The target was a PAC domain-containing protein: MTSIVKDKSIFHHQATEAEIERYKGLLQTLSDAVDAKVSYVDKNQRYQFVNKQYEHWYETTADQLVGKTVHELMGEEYQQVKPYVESALSGQEVRYDCSLNFTDGQQRYLRITHIPHVSGSGEVVGIFVVCVDITEHKCLEEQLEQLKATEA

The starting design was a minibinder: ERERERESFFGFSSERDMAVFLFEALRRILSIVRESGSAKVDYPILLKRIVEFLGPLGQGDEIAEAVKDYPDFESRVDAFIDIFLERERERERE

Co-folded model of the target and the binder:
């Protein structure tokens, strides 16, 4: 255990870079079967993979997204998610709803789950991120509430 | 910068450890998506891909055969994941 250097990360040396890239590609391929944004960020909040839904959301390719931090990608909207990302990096699985802008300027409602990736030593090495677009659900709820108000 | 092939808590020590990680993540992702009620899963494609993924580890076709009589693709995927992870959990106890 003490041979693990806490003050120095050796994150990329357990598997070859080619093996890591292959497994990231496989996870992306598996998560592309799911109609939700799925990604993984490391403990420095840098994206290690994103699925196809990220490409649609940001209108760019995964290659342009991988390597950016969550803050670099989200810009000012990062402030909405920052405390949740930090909580996940401390080891807490968190789930929350937020409102984010889509690239066309439309506001979207997302249900976001952060799942900490905890190593065998108990250290958080990254976060899985699952974002489900719940905009239609929210719109239907608002229509139902409006209908109830007019009935009163 | 040092190279360390095993003992890294940020990497995987084997393809089998990587597969366990991926299947645990996949199980959790599917649970989240189902709870949302707002997102869909292409279960036939997913089943095909997890079978192909485990082919090099020698387990894909065997588990696919074990789940072929489940009533739909969703239940086959769920059973596939459960069987793989349970087998790996049992190996770890040895």
């Amino acid at each position: 255990m003490t041979s693990i250097v806490k003050d120095k990360s050796i994150f990329h040396h357990q598997a070859t870079e080619a093996e890591i890239e292959r497994y990231k590609g496989l996870l992306q391929t598996l998560s592309d079967a799911v109609d939700a944004k799925v990604s993984y960020v490391d403990k420095n909040q840098r994206y290690q993979f994103v699925n196809k839904q990220y490409e649609h959301w940001y209108e760019t390719t995964a290659d342009q997204l991988v390597g950016k931090t969550v803050h670099e990608l989200m810009g000012e909207e990062y402030q909405q998610v920052k405390p949740y990302v930090e909580s996940a990096l401390s080891g807490q699985e968190v789930r929350y709803d937020c409102s984010l802008n889509f690239t066309d300027g439309q506001q979207r409602y997302l249900r976001i789950t952060h799942i900490p990736h905890v190593s065998g030593s108990g250290e958080v090495v990254g976060i899985f991120v699952v974002c489900v677009d719940i905009t239609e659900h929210k719109c239907l709820e608002e229509q139902l509430e409006q209908l109830k108000a007019t009935e009163a | 910068e040092r190279e360390r092939e095993r003992e890294s808590f940020f990497g995987f020590s084997s393809e089998r450890d990587m597969a366990v990680f991926l299947f645990e993540a996949l199980r959790r992702i599917l649970s989240i998506v189902r709870e949302s009620g707002s997102a869909k899963v292409d279960y036939p494609i997913l089943l095909k891909r997890i079978v192909e993924f485990l082919g090099p580890l020698g387990q894909g076709d065997e588990i696919a055969e074990a789940v072929k009589d489940y009533p739909d693709f969703e239940s086959r995927v769920d059973a596939f994941i459960d069987i793989f992870l349970e087998r790996e959990r049992e190996r770890e106890r040895e």

All structures and outcomes here are predictions from a modelled interface, not measurements.

The first mutant combined the binder substitutions F10->Y, I32->H and K40->L, and its predicted binding was, in a word, worse. I32 had lain against target T113, I115 and V130, whereas histidine, in a shifted pose, kept only T113. That loss of hydrophobic contact may have outweighed Y10 reaching target Y40.

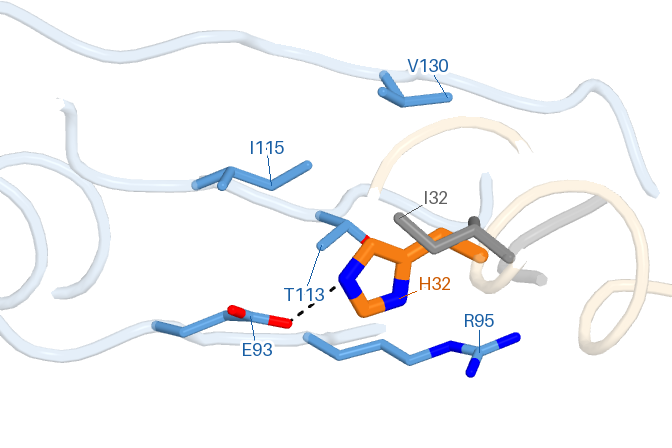
I32->H with the old side chain gray, the new one orange, and target E93, R95, T113, I115 and V130 blue. The close-ups each come from a single predicted structure, whose polar contacts are dashed; the text goes by what most predictions agree on, which may be fewer bonds.

After S8->Q, F10->L and L22->Q, predicted affinity was level with the parent, still the starting design. Q8 lost the backbone hydrogen bond to target Q14, L10 found no lasting partner, and Q22 only grazed target L27, where leucine had packed. The pose shifted, and the contacts do not explain why these losses were tolerated.

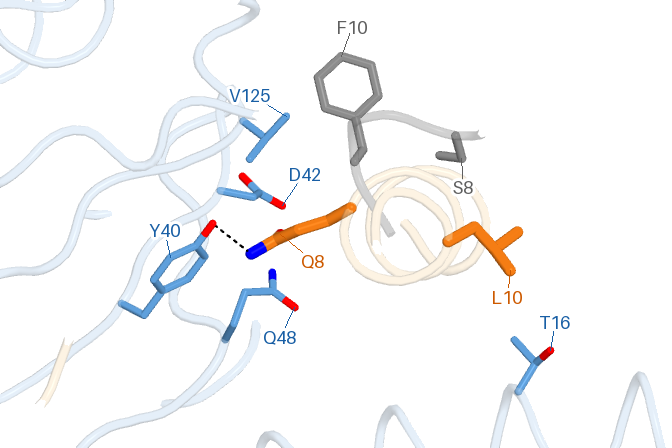
F10->L and S8->Q near target T16, Y40, Q48 and V125, with the old binder overlaid on the new pose.

With F21->W, A39->M and D42->S, the binder was predicted to hold the target more loosely than the parent did. W21 added target L27 and Y40 to its contacts with H117 and F128, but M39 left target D35. The bulkier side chains may have pushed the binder into a poorer pose.

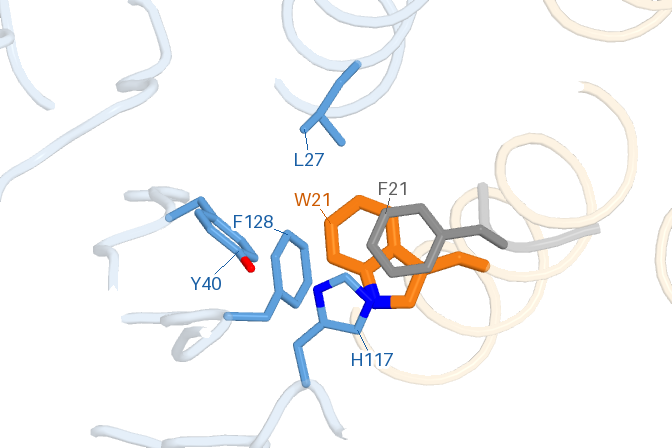
F21->W among target L27, Y40, H117 and F128.

The computed outcome of E15->P and R49->A was an improvement, and this mutant became the parent. Position 15 traded a salt bridge with target R22 for packing on target H13 and A15 and a backbone hydrogen bond to Y23. Proline suits the start of a helix and may have seated helix 2 better. As the pose shifted, binder F10 reached target Y40, while A49 gave up arginine's hydrogen bond to target T29.

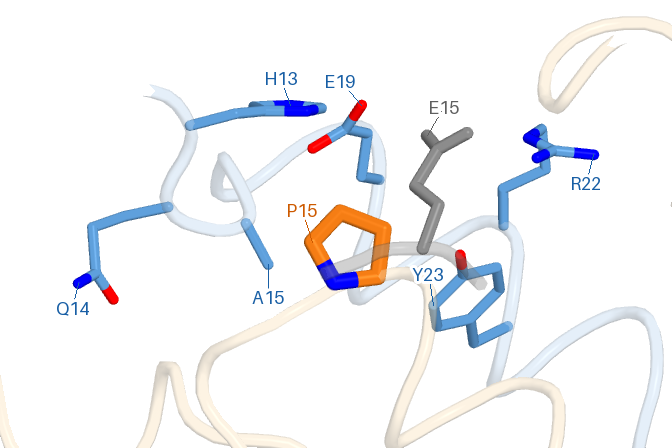
E15->P beside target H13, A15, R22 and Y23.

For S13->G, D42->A and L46->P, the prediction was, in short, far worse. G13 lost serine's hydrogen bond to target Q14 and the backbone pairing with target A15. P46 scarcely reached target L30 and A33, which leucine had covered. Glycine probably loosened the loop, and proline may have distorted helix 3.

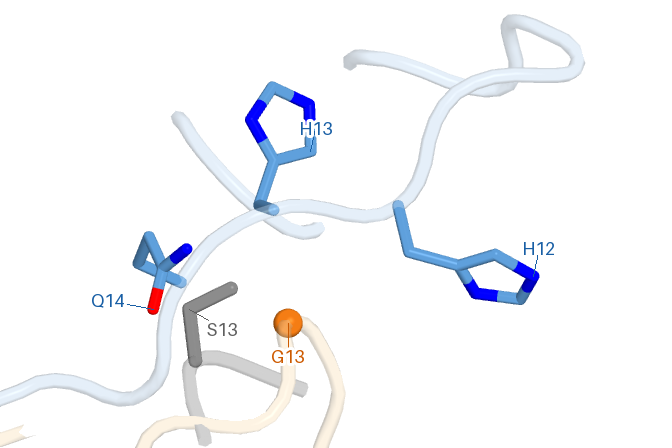
S13->G beside target H12, H13 and Q14.

E7->F and L57->G left the binder at parity with the parent in modelled affinity. The old side chains had only brushed target I20 and Y23, respectively, and the new ones made no stable contact, so there was apparently little to lose.

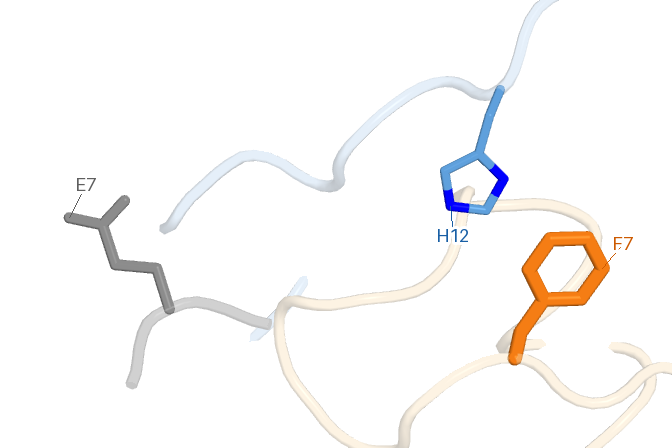
E7->F near target H12, with the old binder overlaid on the new pose.

After A25->P, V33->R and V41->P, the binder was expected to hold on far more loosely. R33 gained a salt bridge to target D35, but position 41 lost target V34, and binder L26 and S36 came away from target L30 and V132. P25 still met target F128, though a proline in the middle of helix 2 probably strained it.

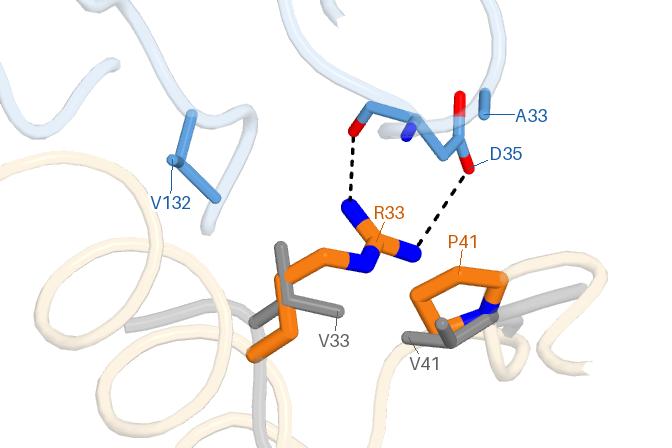
V33->R and V41->P near target A33, D35 and V132, with the old binder overlaid on the new pose.

The result of I32->L and K40->H was a loss in predicted binding. Local contacts do not explain it: L32 kept target T113 and V130 and added R95, and H40 kept the backbone bond to target D35. Farther away, binder S13 and P15 lost their backbone bonds to target A15 and Y23.

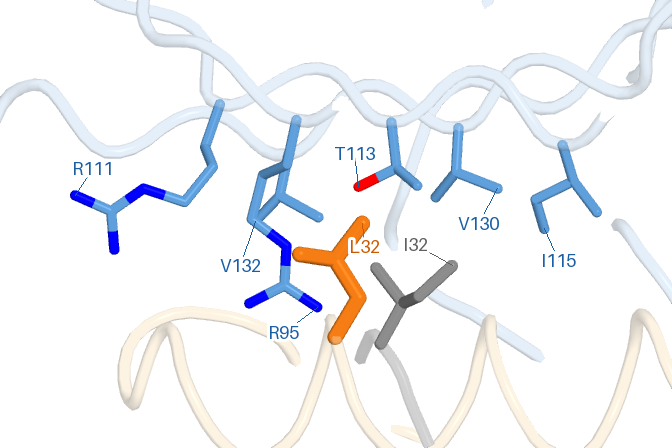
I32->L among target R95, T113, I115 and V130.

Summed up in a word, the prediction for F10->I, S13->Q and I32->Y was worse. F10 had nestled among target L27, Y40, Q48 and F49; isoleucine packed only against Y40, with a backbone bond to Q48. Q13 lost the hydrogen bonds to target Q14 and A15. Y32 exchanged target V130 for a hydrogen bond to E93, which apparently did not compensate.

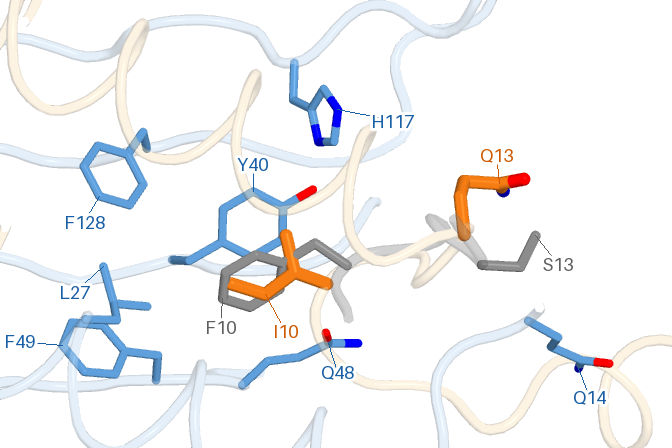
F10->I and S13->Q with target Q14, L27, Y40, Q48 and F49.

F9->Q, P15->H and R28->N brought a large loss in computed affinity. Q9 left target Y23 and K24 for Q48, H15 retained none of proline's contacts, and neutral N28 could not replace arginine's salt bridge to target E93. The pose shifted and binder S13 lost its pairing with target A15, so the damage was probably shared.

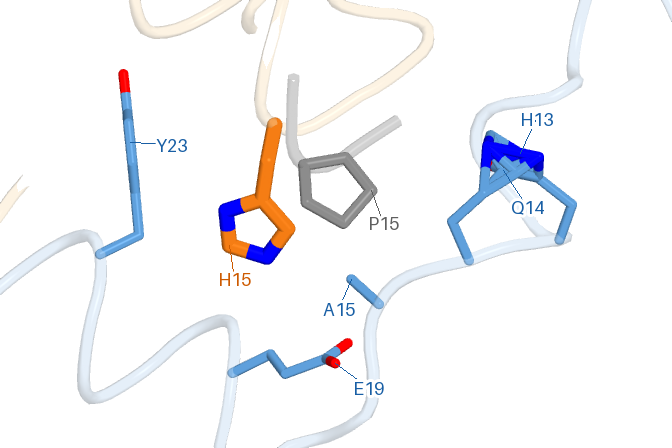
P15->H beside target H13, A15, E19 and Y23.

With P15->F and D42->Y, the modelled grip was looser than the parent's. Y42 preserved the backbone bond and packing at target A33, but F15 only skimmed target R22 instead of sitting against H13, A15 and Y23. The ring probably fitted poorly there, and binder S13 again lost its bond to target A15.

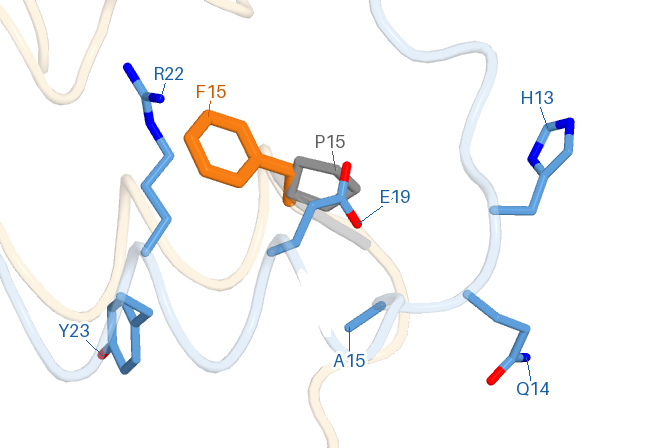
P15->F beside target H13, A15, R22 and Y23.

The predicted outcome of L22->R, K40->G and P56->E was a large loss. Binder R22 kept target L27 but lost Y23, and binder S13 and P15 lost their backbone bonds as the pose moved. A charge on this hydrophobic patch, or added flexibility at G40, may have outweighed the new salt bridge from E56 to target R22.

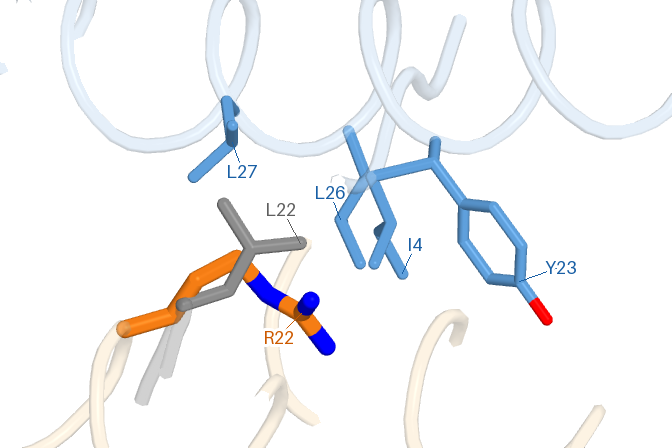
L22->R among target I4, Y23, L26 and L27.

For E7->N, L22->I and K40->R, the one-word prediction was better, making this mutant the parent. N7 gained a hydrogen bond to target E17, I22 added target L26 to Y23 and L27, and R40 retained the backbone bond to target D35. Either new contact could have helped, but no substitution was tested alone.

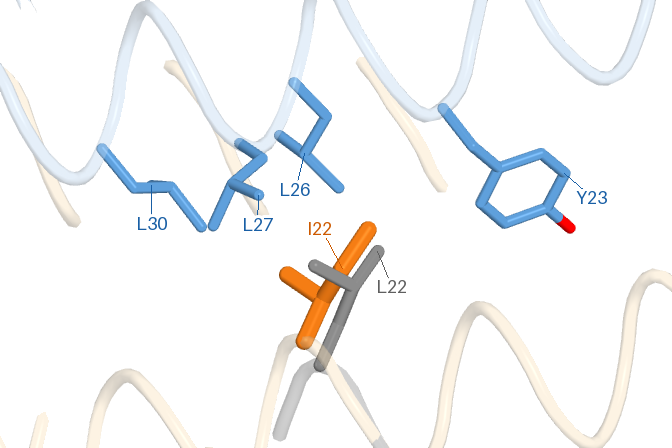
L22->I among target Y23, L26, L27 and L30.

After I29->W, F53->D and R91->Q, expected affinity roughly matched that of the parent, which was retained. W29 lost target V34 but added L27, L30, S31 and V130, while D53 gave up target R22 and Y23 and kept only L26. These changes may have cancelled out, with position 91 making little contact either way.

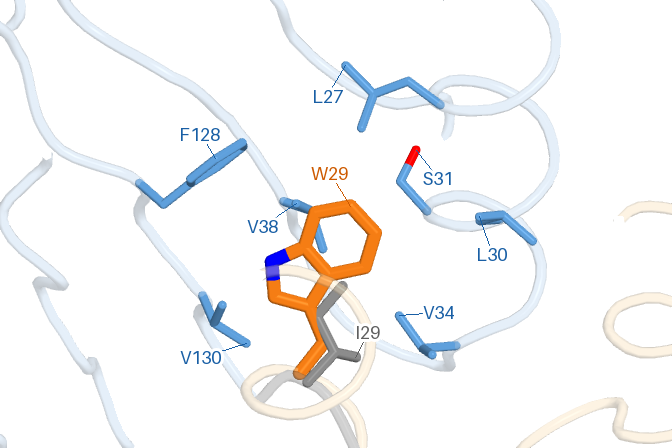
I29->W among target L27, L30, S31, V34, V38, F128 and V130.

With F9->Y and P15->N, the binder was predicted to hold on less tightly. Y9 kept target K24 but lost Y23. N15 made hydrogen bonds to target E19 and Y23 but abandoned F11, H13 and A15, and binder S13 lost its backbone pairing. The new polar bonds seemed a poor exchange.

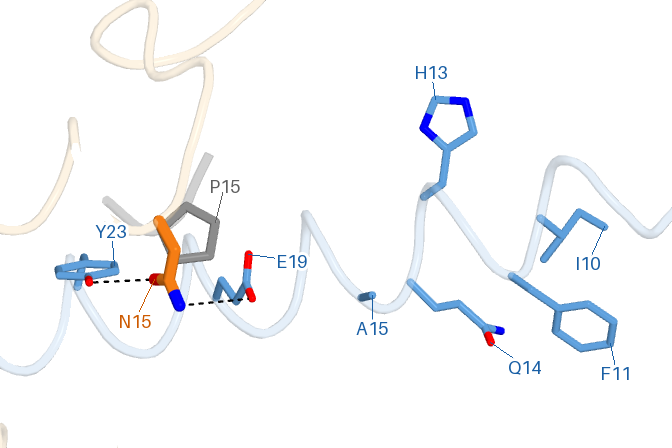
P15->N beside target F11, H13, A15, E19 and Y23.

The effect of F12->L, L46->I and Q59->V on modelled binding was an improvement, and all three were carried forward. Their own contacts do not explain it: L12 still met target H117, I46 still met target L30 and A33, and V59 lost target F11. The benefit may have been indirect, since binder S8 gained a backbone bond to target K24 and binder F21 settled against target F128.

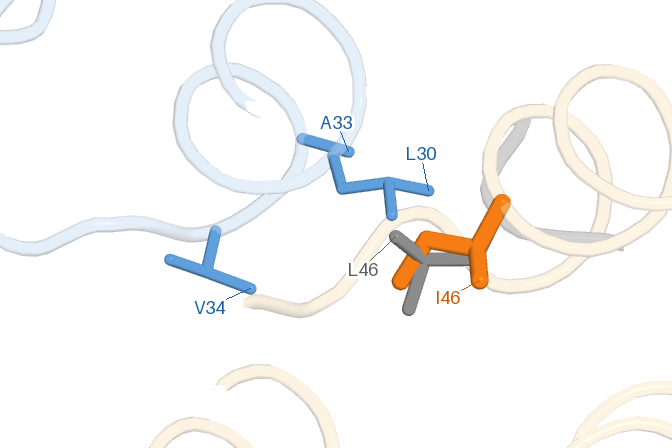
L46->I beside target L30, A33 and V34.

In a word, S13->T, P15->L and I50->S were neutral for predicted binding, and the parent stayed. T13 preserved the backbone pairing with target A15, and L15 packed against target A15, E19 and Y23, apparently an adequate stand-in for proline. S50 largely withdrew from target L30, perhaps offset by binder F23 reaching target L26.

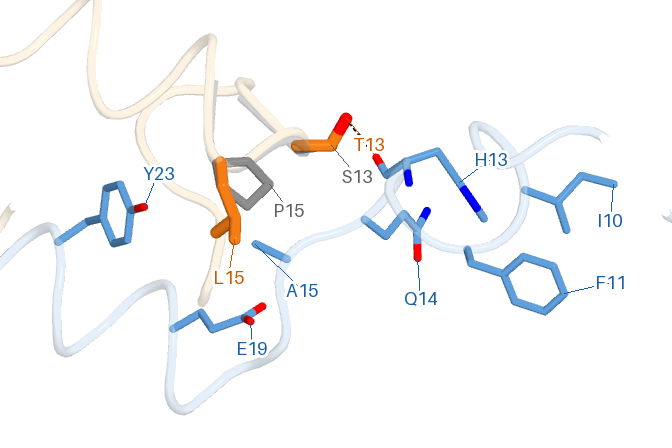
P15->L and S13->T beside target F11, H13, A15, E19 and Y23.

The best design carried E7->N, F12->L, E15->P, L22->I, K40->R, L46->I, R49->A and Q59->V, and was predicted to bind far better than the start: ERERERNSFFGLSSPRDMAVFIFEALRRILSIVRESGSARVDYPIILKAIVEFLGPLGVGDEIAEAVKDYPDFESRVDAFIDIFLERERERERE

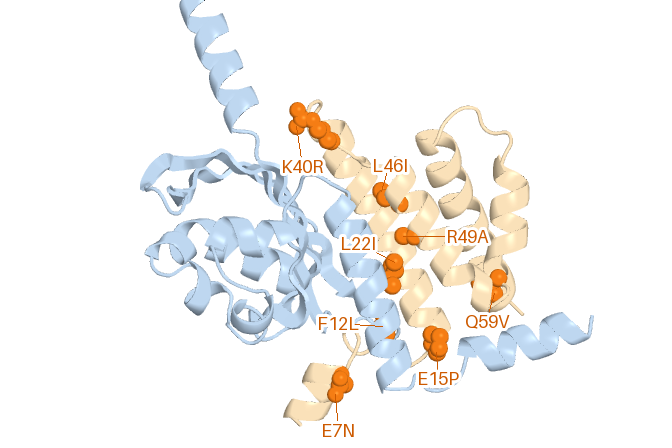
The final complex, with the target pale blue, the binder pale orange and the substituted side chains as orange spheres.

Overall, the predictions favored a hydrophobic face on binder helices 2 and 3. Binder F21, A25 and I29 met the target's sheet around F128, while binder I22, L26, I46 and F53 covered the target helix from Y23 to A33. Isoleucine was preferred at binder position 32, against target T113 and V130, although its histidine, leucine and tyrosine replacements all came with other substitutions. Alongside, binder R28 and E35 formed salt bridges with target E93 and R95.

The predictions also favored phenylalanine at binder positions 9 and 10, serine or threonine at 13, and proline or leucine at 15. Every mutant that lost the backbone bond between binder position 13 and target A15 fared worse, whereas the backbone bonds from binder positions 40 and 42 to target D35 and A33 survived every side chain tried. Judging from these combined substitutions, the predictions argued against aromatic or polar residues at binder position 15, glycine or glutamine at 13, arginine at 22, and proline at 25 or 46.